Side-chain replacements in a minibinder against a universal stress protein

The binder covered a surface of the universal stress protein from Geodermatophilaceae made up of an exposed strand edge, a hydrophobic loop and the neighbouring helices. All structures and effects described here were computational: a prediction, not an assay, decided each outcome.

Target sequence: MTDEGKRIAAVEDEEEARGPRVVVGIDYSTGARAALLFALHDAARRGLPVEAIVVYRPPDYWMDFYAVSSYHPEKARAAALHHGQAFVDRVIPDGPQPPPEVRVRAAMGMAADVLIAESHGADLLVVGSRGHGGFASMLLGSVSMQCALHASCPVTVVHSPEAHRERLHRRRDRNDHAGHREQAPAR

Starting binder: MKRKEIFRLPAESPDSSVVIELDRYENDDEDDFVIQVYNRNGKGPKTRELIIRLLNKAQKRFERL

Predicted complex (target, then binder):
Amino acid sequence: MTDEGKRIAAVEDEEEARGPRVVVGIDYSTGARAALLFALHDAARRGLPVEAIVVYRPPDYWMDFYAVSSYHPEKARAAALHHGQAFVDRVIPDGPQPPPEVRVRAAMGMAADVLIAESHGADLLVVGSRGHGGFASMLLGSVSMQCALHASCPVTVVHSPEAHRERLHRRRDRNDHAGHREQAPAR
Amino acid sequence: MKRKEIFRLPAESPDSSVVIELDRYENDDEDDFVIQVYNRNGKGPKTRELIIRLLNKAQKRFERL
């Protein structure tokens, strides 16, 4: 990519990101499917495209030395984009027909920061409520709370029954193991 | 599956620049919840403090469901 081509590509990306759209966060946590379905239905009703943002993290090098020493940014981005596109392709058939246009993008960073930035100028930001640990009674997790507080557009938070059921199964497994020393089979 | 609005905050005053809605989608064993947070017009002083207060109220009401 030449310098001029790079500038042209950046301008085109900005225009697409800043046009009318519904933005949805996609990660490996549970709940992403429910959030994406909500976004697809909302976007289809409004005649808007969906931008599905796959957030991937930099390596945690102080906890995993080998991950840092072998890190390839371009491979990490390509993998995130590939998995995100596959995820979207599996969900679209269960969504509205005809489906809205969906554009999948991958961005590195902390999930809340990335999603807030990517939602600038959007018509809606959709996120899952939480997918990681904590009380089942918590309405919002840290990512969804930060998005609700800081995004400059409306925010919808979707609480998925699949995420809730998965957490209950994991808690039940630990209780069945008596004493909670470990989660016997990891799944 | 039935969709039901559970609450909208603030309930008493339409003058707030921030609205929080909670909808419940009933199914066989577990309900889905959808929370919407938006500014009516993007105006209003101390919007973040207002959002925090309303989200705390929403959390407490959700815990009673």

The 65-residue binder paired its third strand with the target's strand at Val155 to His159 and laid its helix alongside. Below, residues numbered above 65 belong to the target, and the rest to the binder unless stated otherwise. Each variant was made from the baseline, the best design up to that point.

The first variant changed Gln59 to Lys. This helix glutamine had hydrogen-bonded to the backbone of Ser137 and Leu139 and touched Met138. Predicted affinity decreased relative to the baseline. Lysine merely rested against Leu139, probably because its amine could not reproduce the amide's bonding pattern.

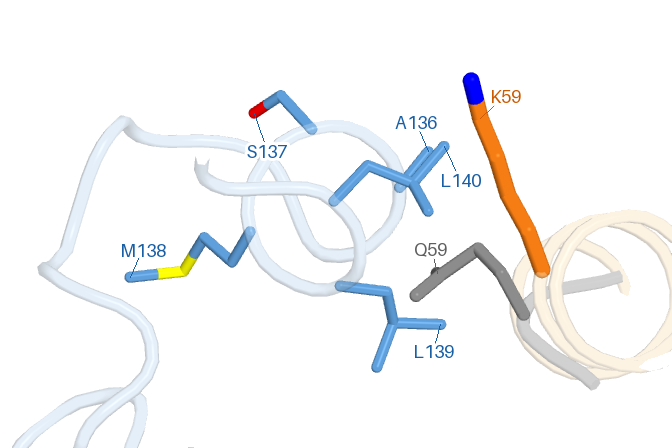
Gln59 to Lys beside target Ala136 to Leu140, with the old side chain gray, the new one orange and target residues blue. Throughout, dashed lines are the polar contacts of just the one model drawn; some don't hold up in repeat predictions, and the text doesn't count them.

Next came Glu30 to Tyr, Val34 to Met and Val37 to Tyr, all in the pairing strand. Glu30 had grazed Pro161 and Arg165, Val34 had touched the target's Phe38, and Val37 had met Ala148 while bonding to the Val155 backbone. Versus the baseline, predicted binding was far worse. No reliable pose emerged; the larger side chains may have obstructed pairing.

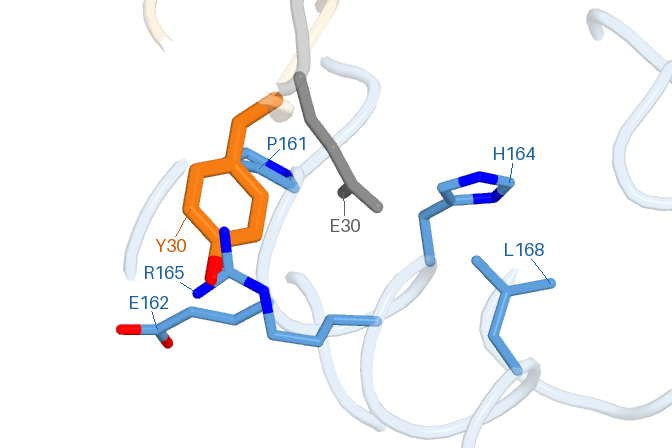
Glu30 to Tyr, overlaid on the earlier pose, near target Pro161 and Arg165.

Ile35 to Tyr was then combined with Val37 to Tyr. Ile35 had lain against Leu139 and Val157, and both positions had made backbone bonds to the target strand. The pair left the binder with a much weaker predicted hold. Its placement was again uncertain, suggesting too little room for the rings.

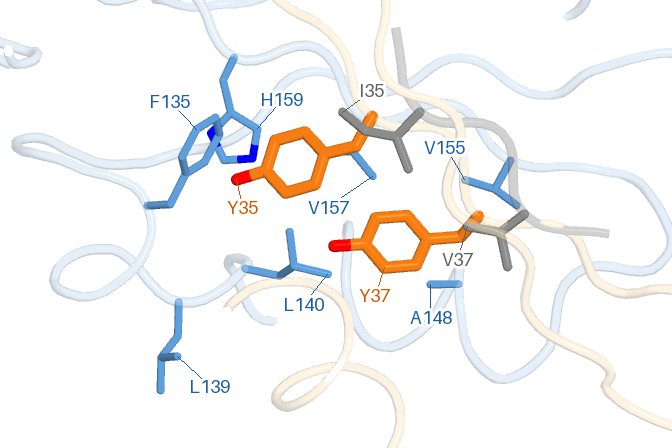
Ile35 to Tyr and Val37 to Tyr near target Leu139, Ala148 and Val157.

Another variant carried Asp32 to Tyr and Arg48 to Met. Asp32 had only brushed His159 to Pro161, while Arg48, in the helix, had touched His150. Predicted affinity increased relative to the baseline. Tyr32 settled against Val158 and Met48 kept the His150 contact. The ring plausibly buried more nonpolar surface, although neither replacement was tested alone. Both were carried forward.

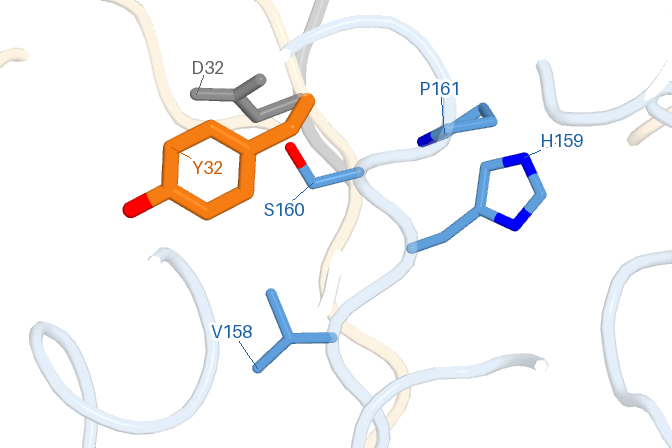
Asp32 to Tyr beside target Val158 to Pro161.

Ile35 to Phe altered just the strand residue facing Leu139 and Val157. Versus the new baseline, it was predicted to bind far worse. Phenylalanine kept the backbone bond and reached Leu139, but lost side-chain contact with Val157. Both residues were hydrophobic, so size or shape was the likely problem.

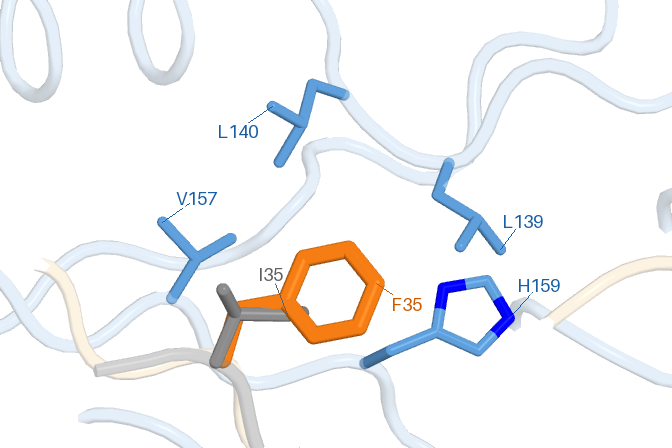
Ile35 to Phe among target Leu139, Leu140, Val157 and His159.

Asp29 to Ser, Ile52 to Glu and Ala58 to Phe came together. Asp29 had no stable partner; in the helix, Ile52 had rested on Leu149 and Ala58 had skimmed Leu139. The modelled binder held on far less tightly. It shifted, Glu52 moved to Met145, and Phe58 still only skimmed Leu139. A charge on this hydrophobic patch may have been costly.

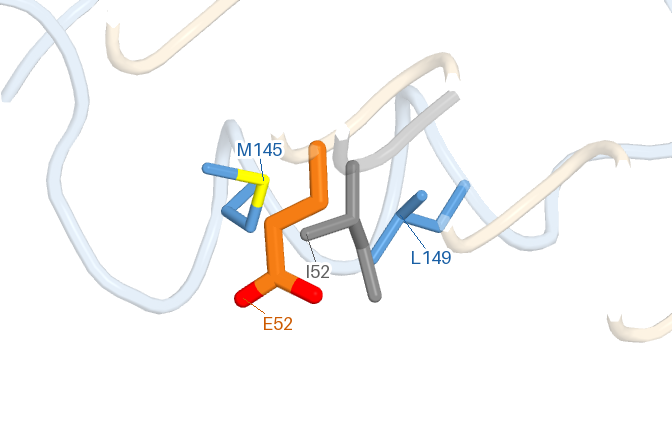
Ile52 to Glu near target Met145 and Leu149.

Gln59 to Met revisited the residue bonded to the Ser137 and Leu139 backbone. Predicted affinity fell sharply relative to the baseline. Methionine touched Leu139 and Leu140 but made no hydrogen bonds, and Ile35 lost its side-chain contacts. Nonpolar contact apparently could not substitute for the amide.

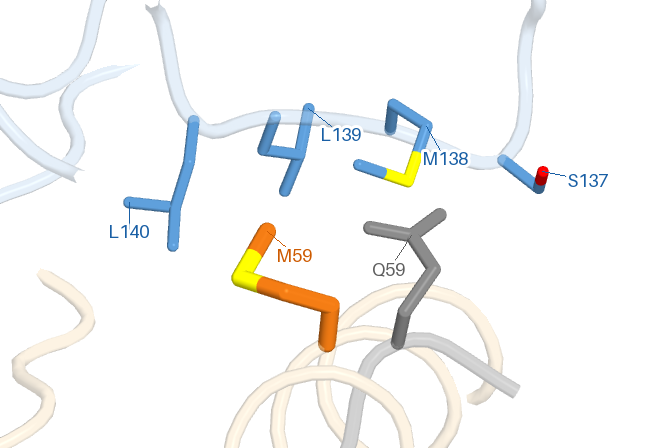
Gln59 to Met beside target Ser137 to Leu140.

Tyr25 to Glu was paired with Asp29 to Ala. Tyr25, in the second strand, had leaned on the target's Phe38, while Asp29 sat free in a loop. Versus the baseline, computed binding was much worse. Neither new residue found a lasting partner, making the lost aromatic contact the likelier cause.

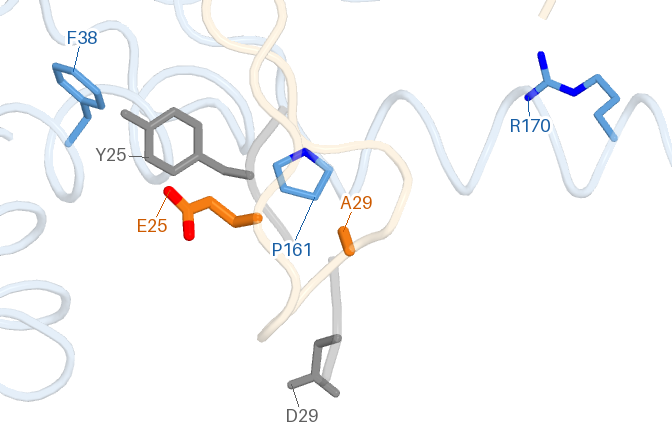
Tyr25 to Glu and Asp29 to Ala, with target Phe38, Pro161 and Arg170.

Ile51 to Val, Ile52 to Val and Leu55 to Ala trimmed the helix face. The isoleucines had covered Leu149, and Leu55 had met Leu140 and Met145. The expected result was far looser binding. The model could not place the binder with confidence, perhaps because the shorter side chains left this surface unfilled.

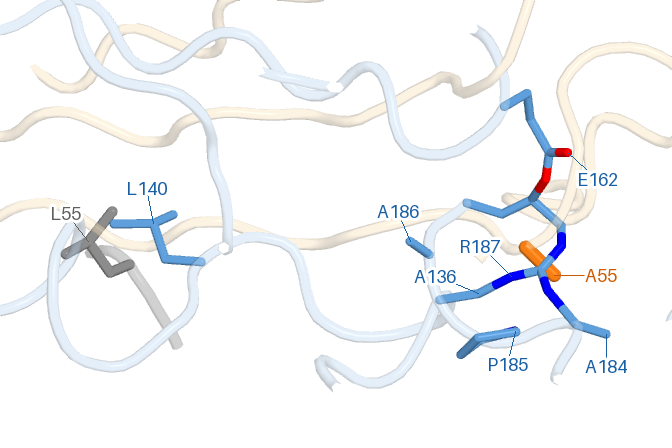
Leu55 to Ala, overlaid on the earlier pose, with target Ala136 and Leu140.

The next variant combined Met48 to Leu, Gln59 to His and Phe62 to Ala. These helix residues had engaged His150, the Ser137 to Leu139 loop, and Leu139 with His159, respectively. Predicted affinity decreased greatly. Leu48 added contact with Leu149, but His59 made no hydrogen bonds and Ala62 lost touch with the target. Either loss could have contributed.

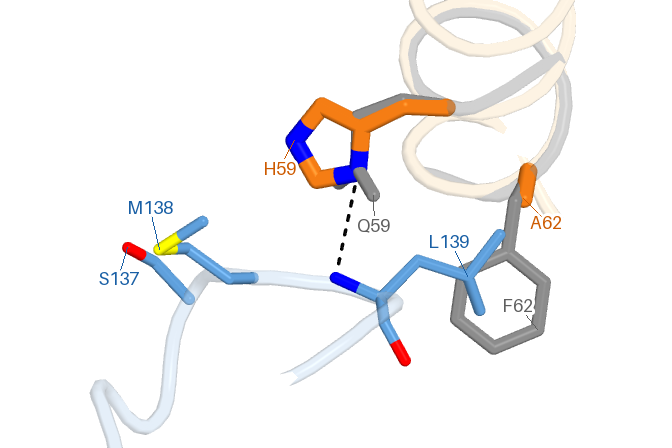
Gln59 to His and Phe62 to Ala near target Ser137 to Leu139, with the old binder overlaid on the new pose.

Ile35 to Tyr was tried with Gln36 to Asn, at strand positions that had touched Leu139 and Val157, and Thr156, respectively. Versus the baseline, the pair was predicted to bind far worse. Tyr35 kept its partners and Asn36 hydrogen-bonded to Thr156, but Ile52 lost Leu149 and Phe62 lost Leu139. The ring may have displaced the helix.

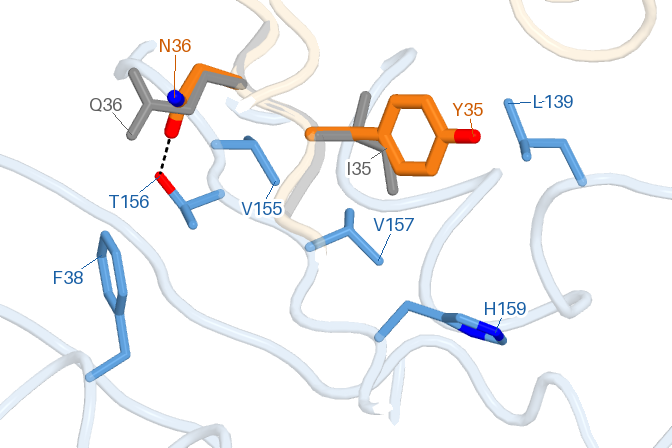
Ile35 to Tyr and Gln36 to Asn near target Leu139 and Val155 to Val157.

Phe62 to Thr replaced the ring that had spanned Leu139 and His159. It left modelled binding much weaker. Threonine scarcely reached Leu139, the binder shifted, and Gln59 lost its bond to that residue's backbone. The large side chain had probably steadied this end of the helix.

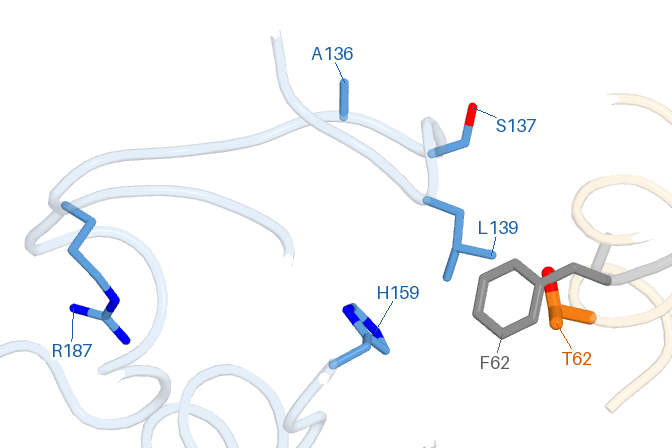
Phe62 to Thr near target Ser137, Leu139 and His159.

Ile35 to Tyr was then made alone, at the site against Leu139 and Val157. Predicted affinity dropped steeply relative to the baseline. Tyrosine reached Leu139 and His159, while Tyr38, Met48 and Phe62 lost contact with Pro154, His150 and Leu139, respectively. As with phenylalanine, the site seemed too tight for a ring.

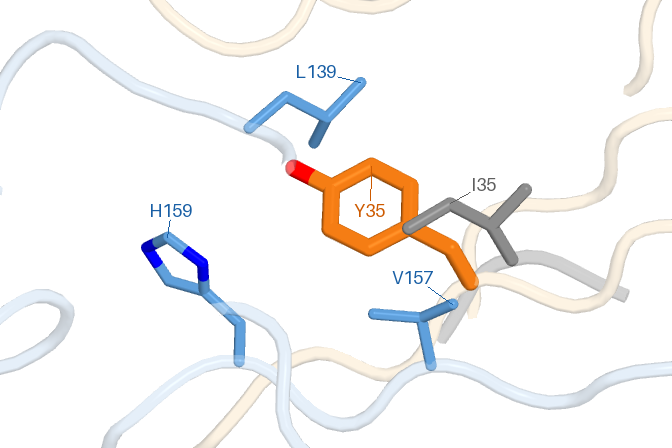
Ile35 to Tyr among target Leu139, Val157 and His159.

Glu30 to Lys, Gln36 to Glu and Leu55 to Arg followed. Glu30 had no persistent contact, Gln36 had touched Thr156, and Leu55 had lain against Leu140 and Met145. Versus the baseline, expected binding was far worse. No dependable pose was found. Arginine's charge plausibly suited the hydrophobic site poorly, though its effect was not isolated.

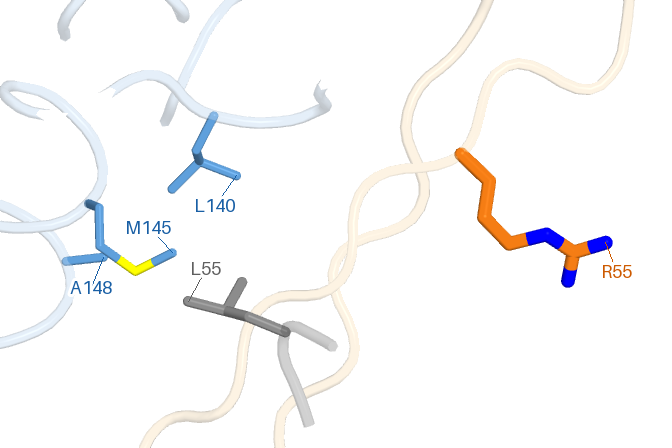
Leu55 to Arg, overlaid on the earlier pose, near target Leu140, Met145 and Ala148.

A further variant made Val34 to Pro, Ile51 to Val and Ala58 to Val. Val34 had touched the target's Phe38 and Val158, Ile51 had met Leu149, and Ala58 had grazed Leu139. The binder was predicted to hold much less tightly. Val51 kept Leu149 and Val58 reached Leu139, but Pro34 lost Val158 and Gln59 lost its bond to Leu139. Proline, lacking a backbone amide hydrogen, may have distorted the strand.

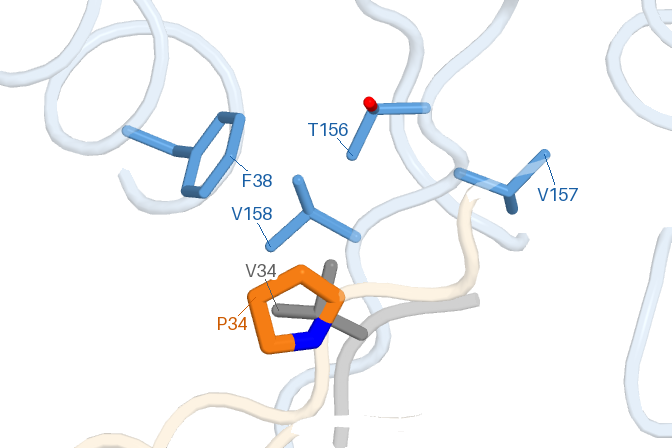
Val34 to Pro near target Phe38 and Thr156 to Val158.

Tyr25 to Gln joined Glu30 to Lys and Gln36 to Glu. Tyr25 had touched the target's Phe38 and Gln36 its Thr156, while Glu30 had no regular partner. Predicted affinity decreased markedly. The binder shifted, and the new side chains made only glancing contacts. Losing the Tyr25 ring was again a possible cause.

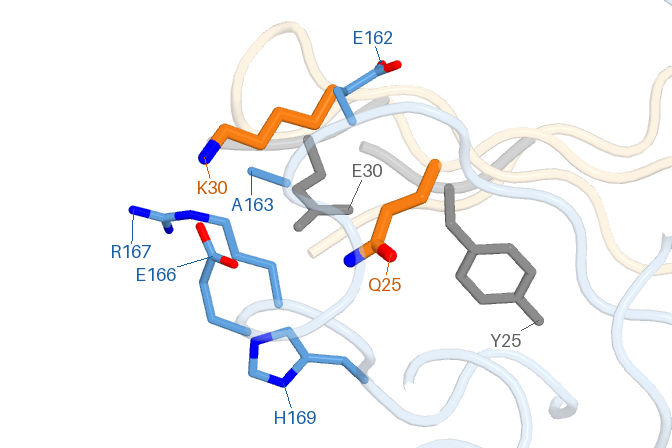
Glu30 to Lys and Tyr25 to Gln near target Glu162, Ala163 and Arg167, with the old binder overlaid on the new pose.

Ile35 to Val shortened the side chain against Leu139 and Val157. Versus the baseline, it was predicted to bind better. Valine kept the backbone bond to Val157 and nestled against Leu139 and Leu140, while Lys43 gained a bond to the His150 backbone. A smaller branched residue probably fitted the confined site more easily. This variant became the baseline.

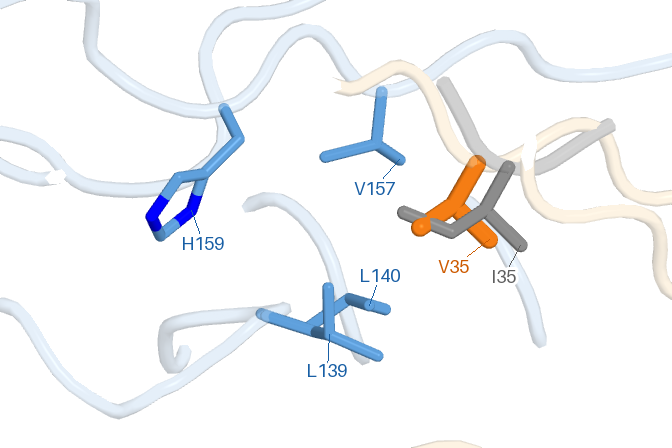
Ile35 to Val among target Leu139, Leu140, Val157 and His159.

Arg24 to Leu, Val37 to Ile and Asn39 to Gln were made together in the sheet. Of the old residues, only Val37 had steadily engaged the target, through its backbone bond to Val155. The modelled binder now held more tightly. Leu24 touched His164, Ile37 kept the bond and reached Ala148, and Gln39 remained free. Met1 gained the target's Leu37, Phe38 and His41, while Lys43 and Met48 left His150. Added nonpolar contact probably helped, but no single replacement could be credited. All three were kept.

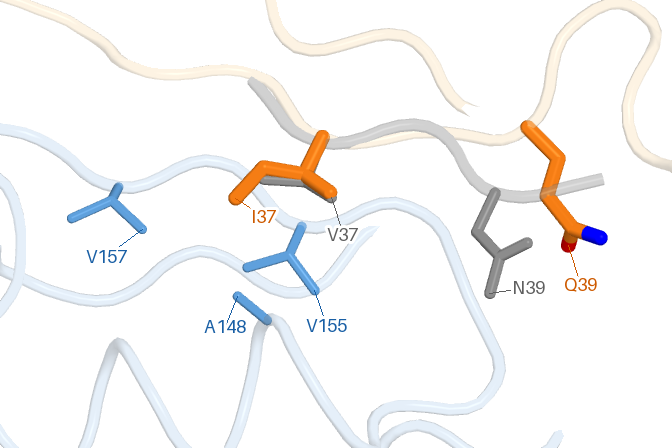
Val37 to Ile and Asn39 to Gln, with target Ala148, Val155 and Val157.

That variant was the best overall, with a confidently modelled interface and predicted binding far stronger than at the start. It carried Leu24, Tyr32, Val35, Ile37, Gln39 and Met48.

Final binder: MKRKEIFRLPAESPDSSVVIELDLYENDDEDYFVVQIYQRNGKGPKTMELIIRLLNKAQKRFERL

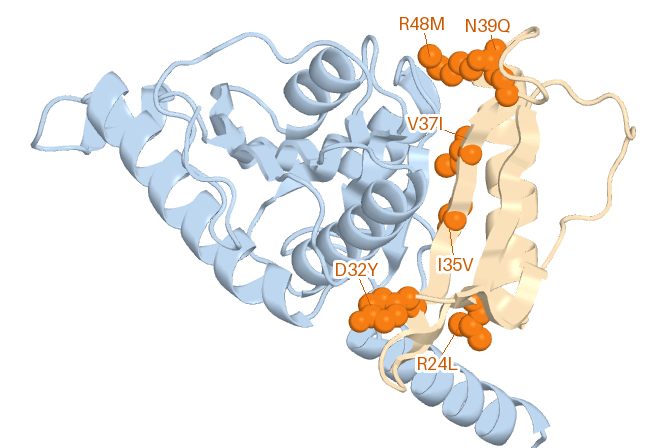
The final complex, with the target pale blue, the binder pale orange and side chains that differed from the start as orange spheres.

The predictions favored a binder whose residues 33, 35 and 37 paired by backbone with His159, Val157 and Val155. Position 35 did best with valine and poorly with aromatic rings. On the helix, they favored glutamine at 59 for the loop backbone and phenylalanine at 62 against Leu139 and His159. Evidence from combined replacements also pointed to branched aliphatic residues at 34 and 37, full-sized hydrophobic ones at 51, 52 and 55 over Leu140, Met145 and Leu149, tyrosine at 25 against the target's Phe38, tyrosine at 32 against Val158, and leucine at 24 against His164. The features to avoid, by these predictions, were rings at 35 and probably 37, any tested substitute for Gln59 or Phe62 and, less certainly, proline in the pairing strand and charged or shortened side chains on the helix's hydrophobic face.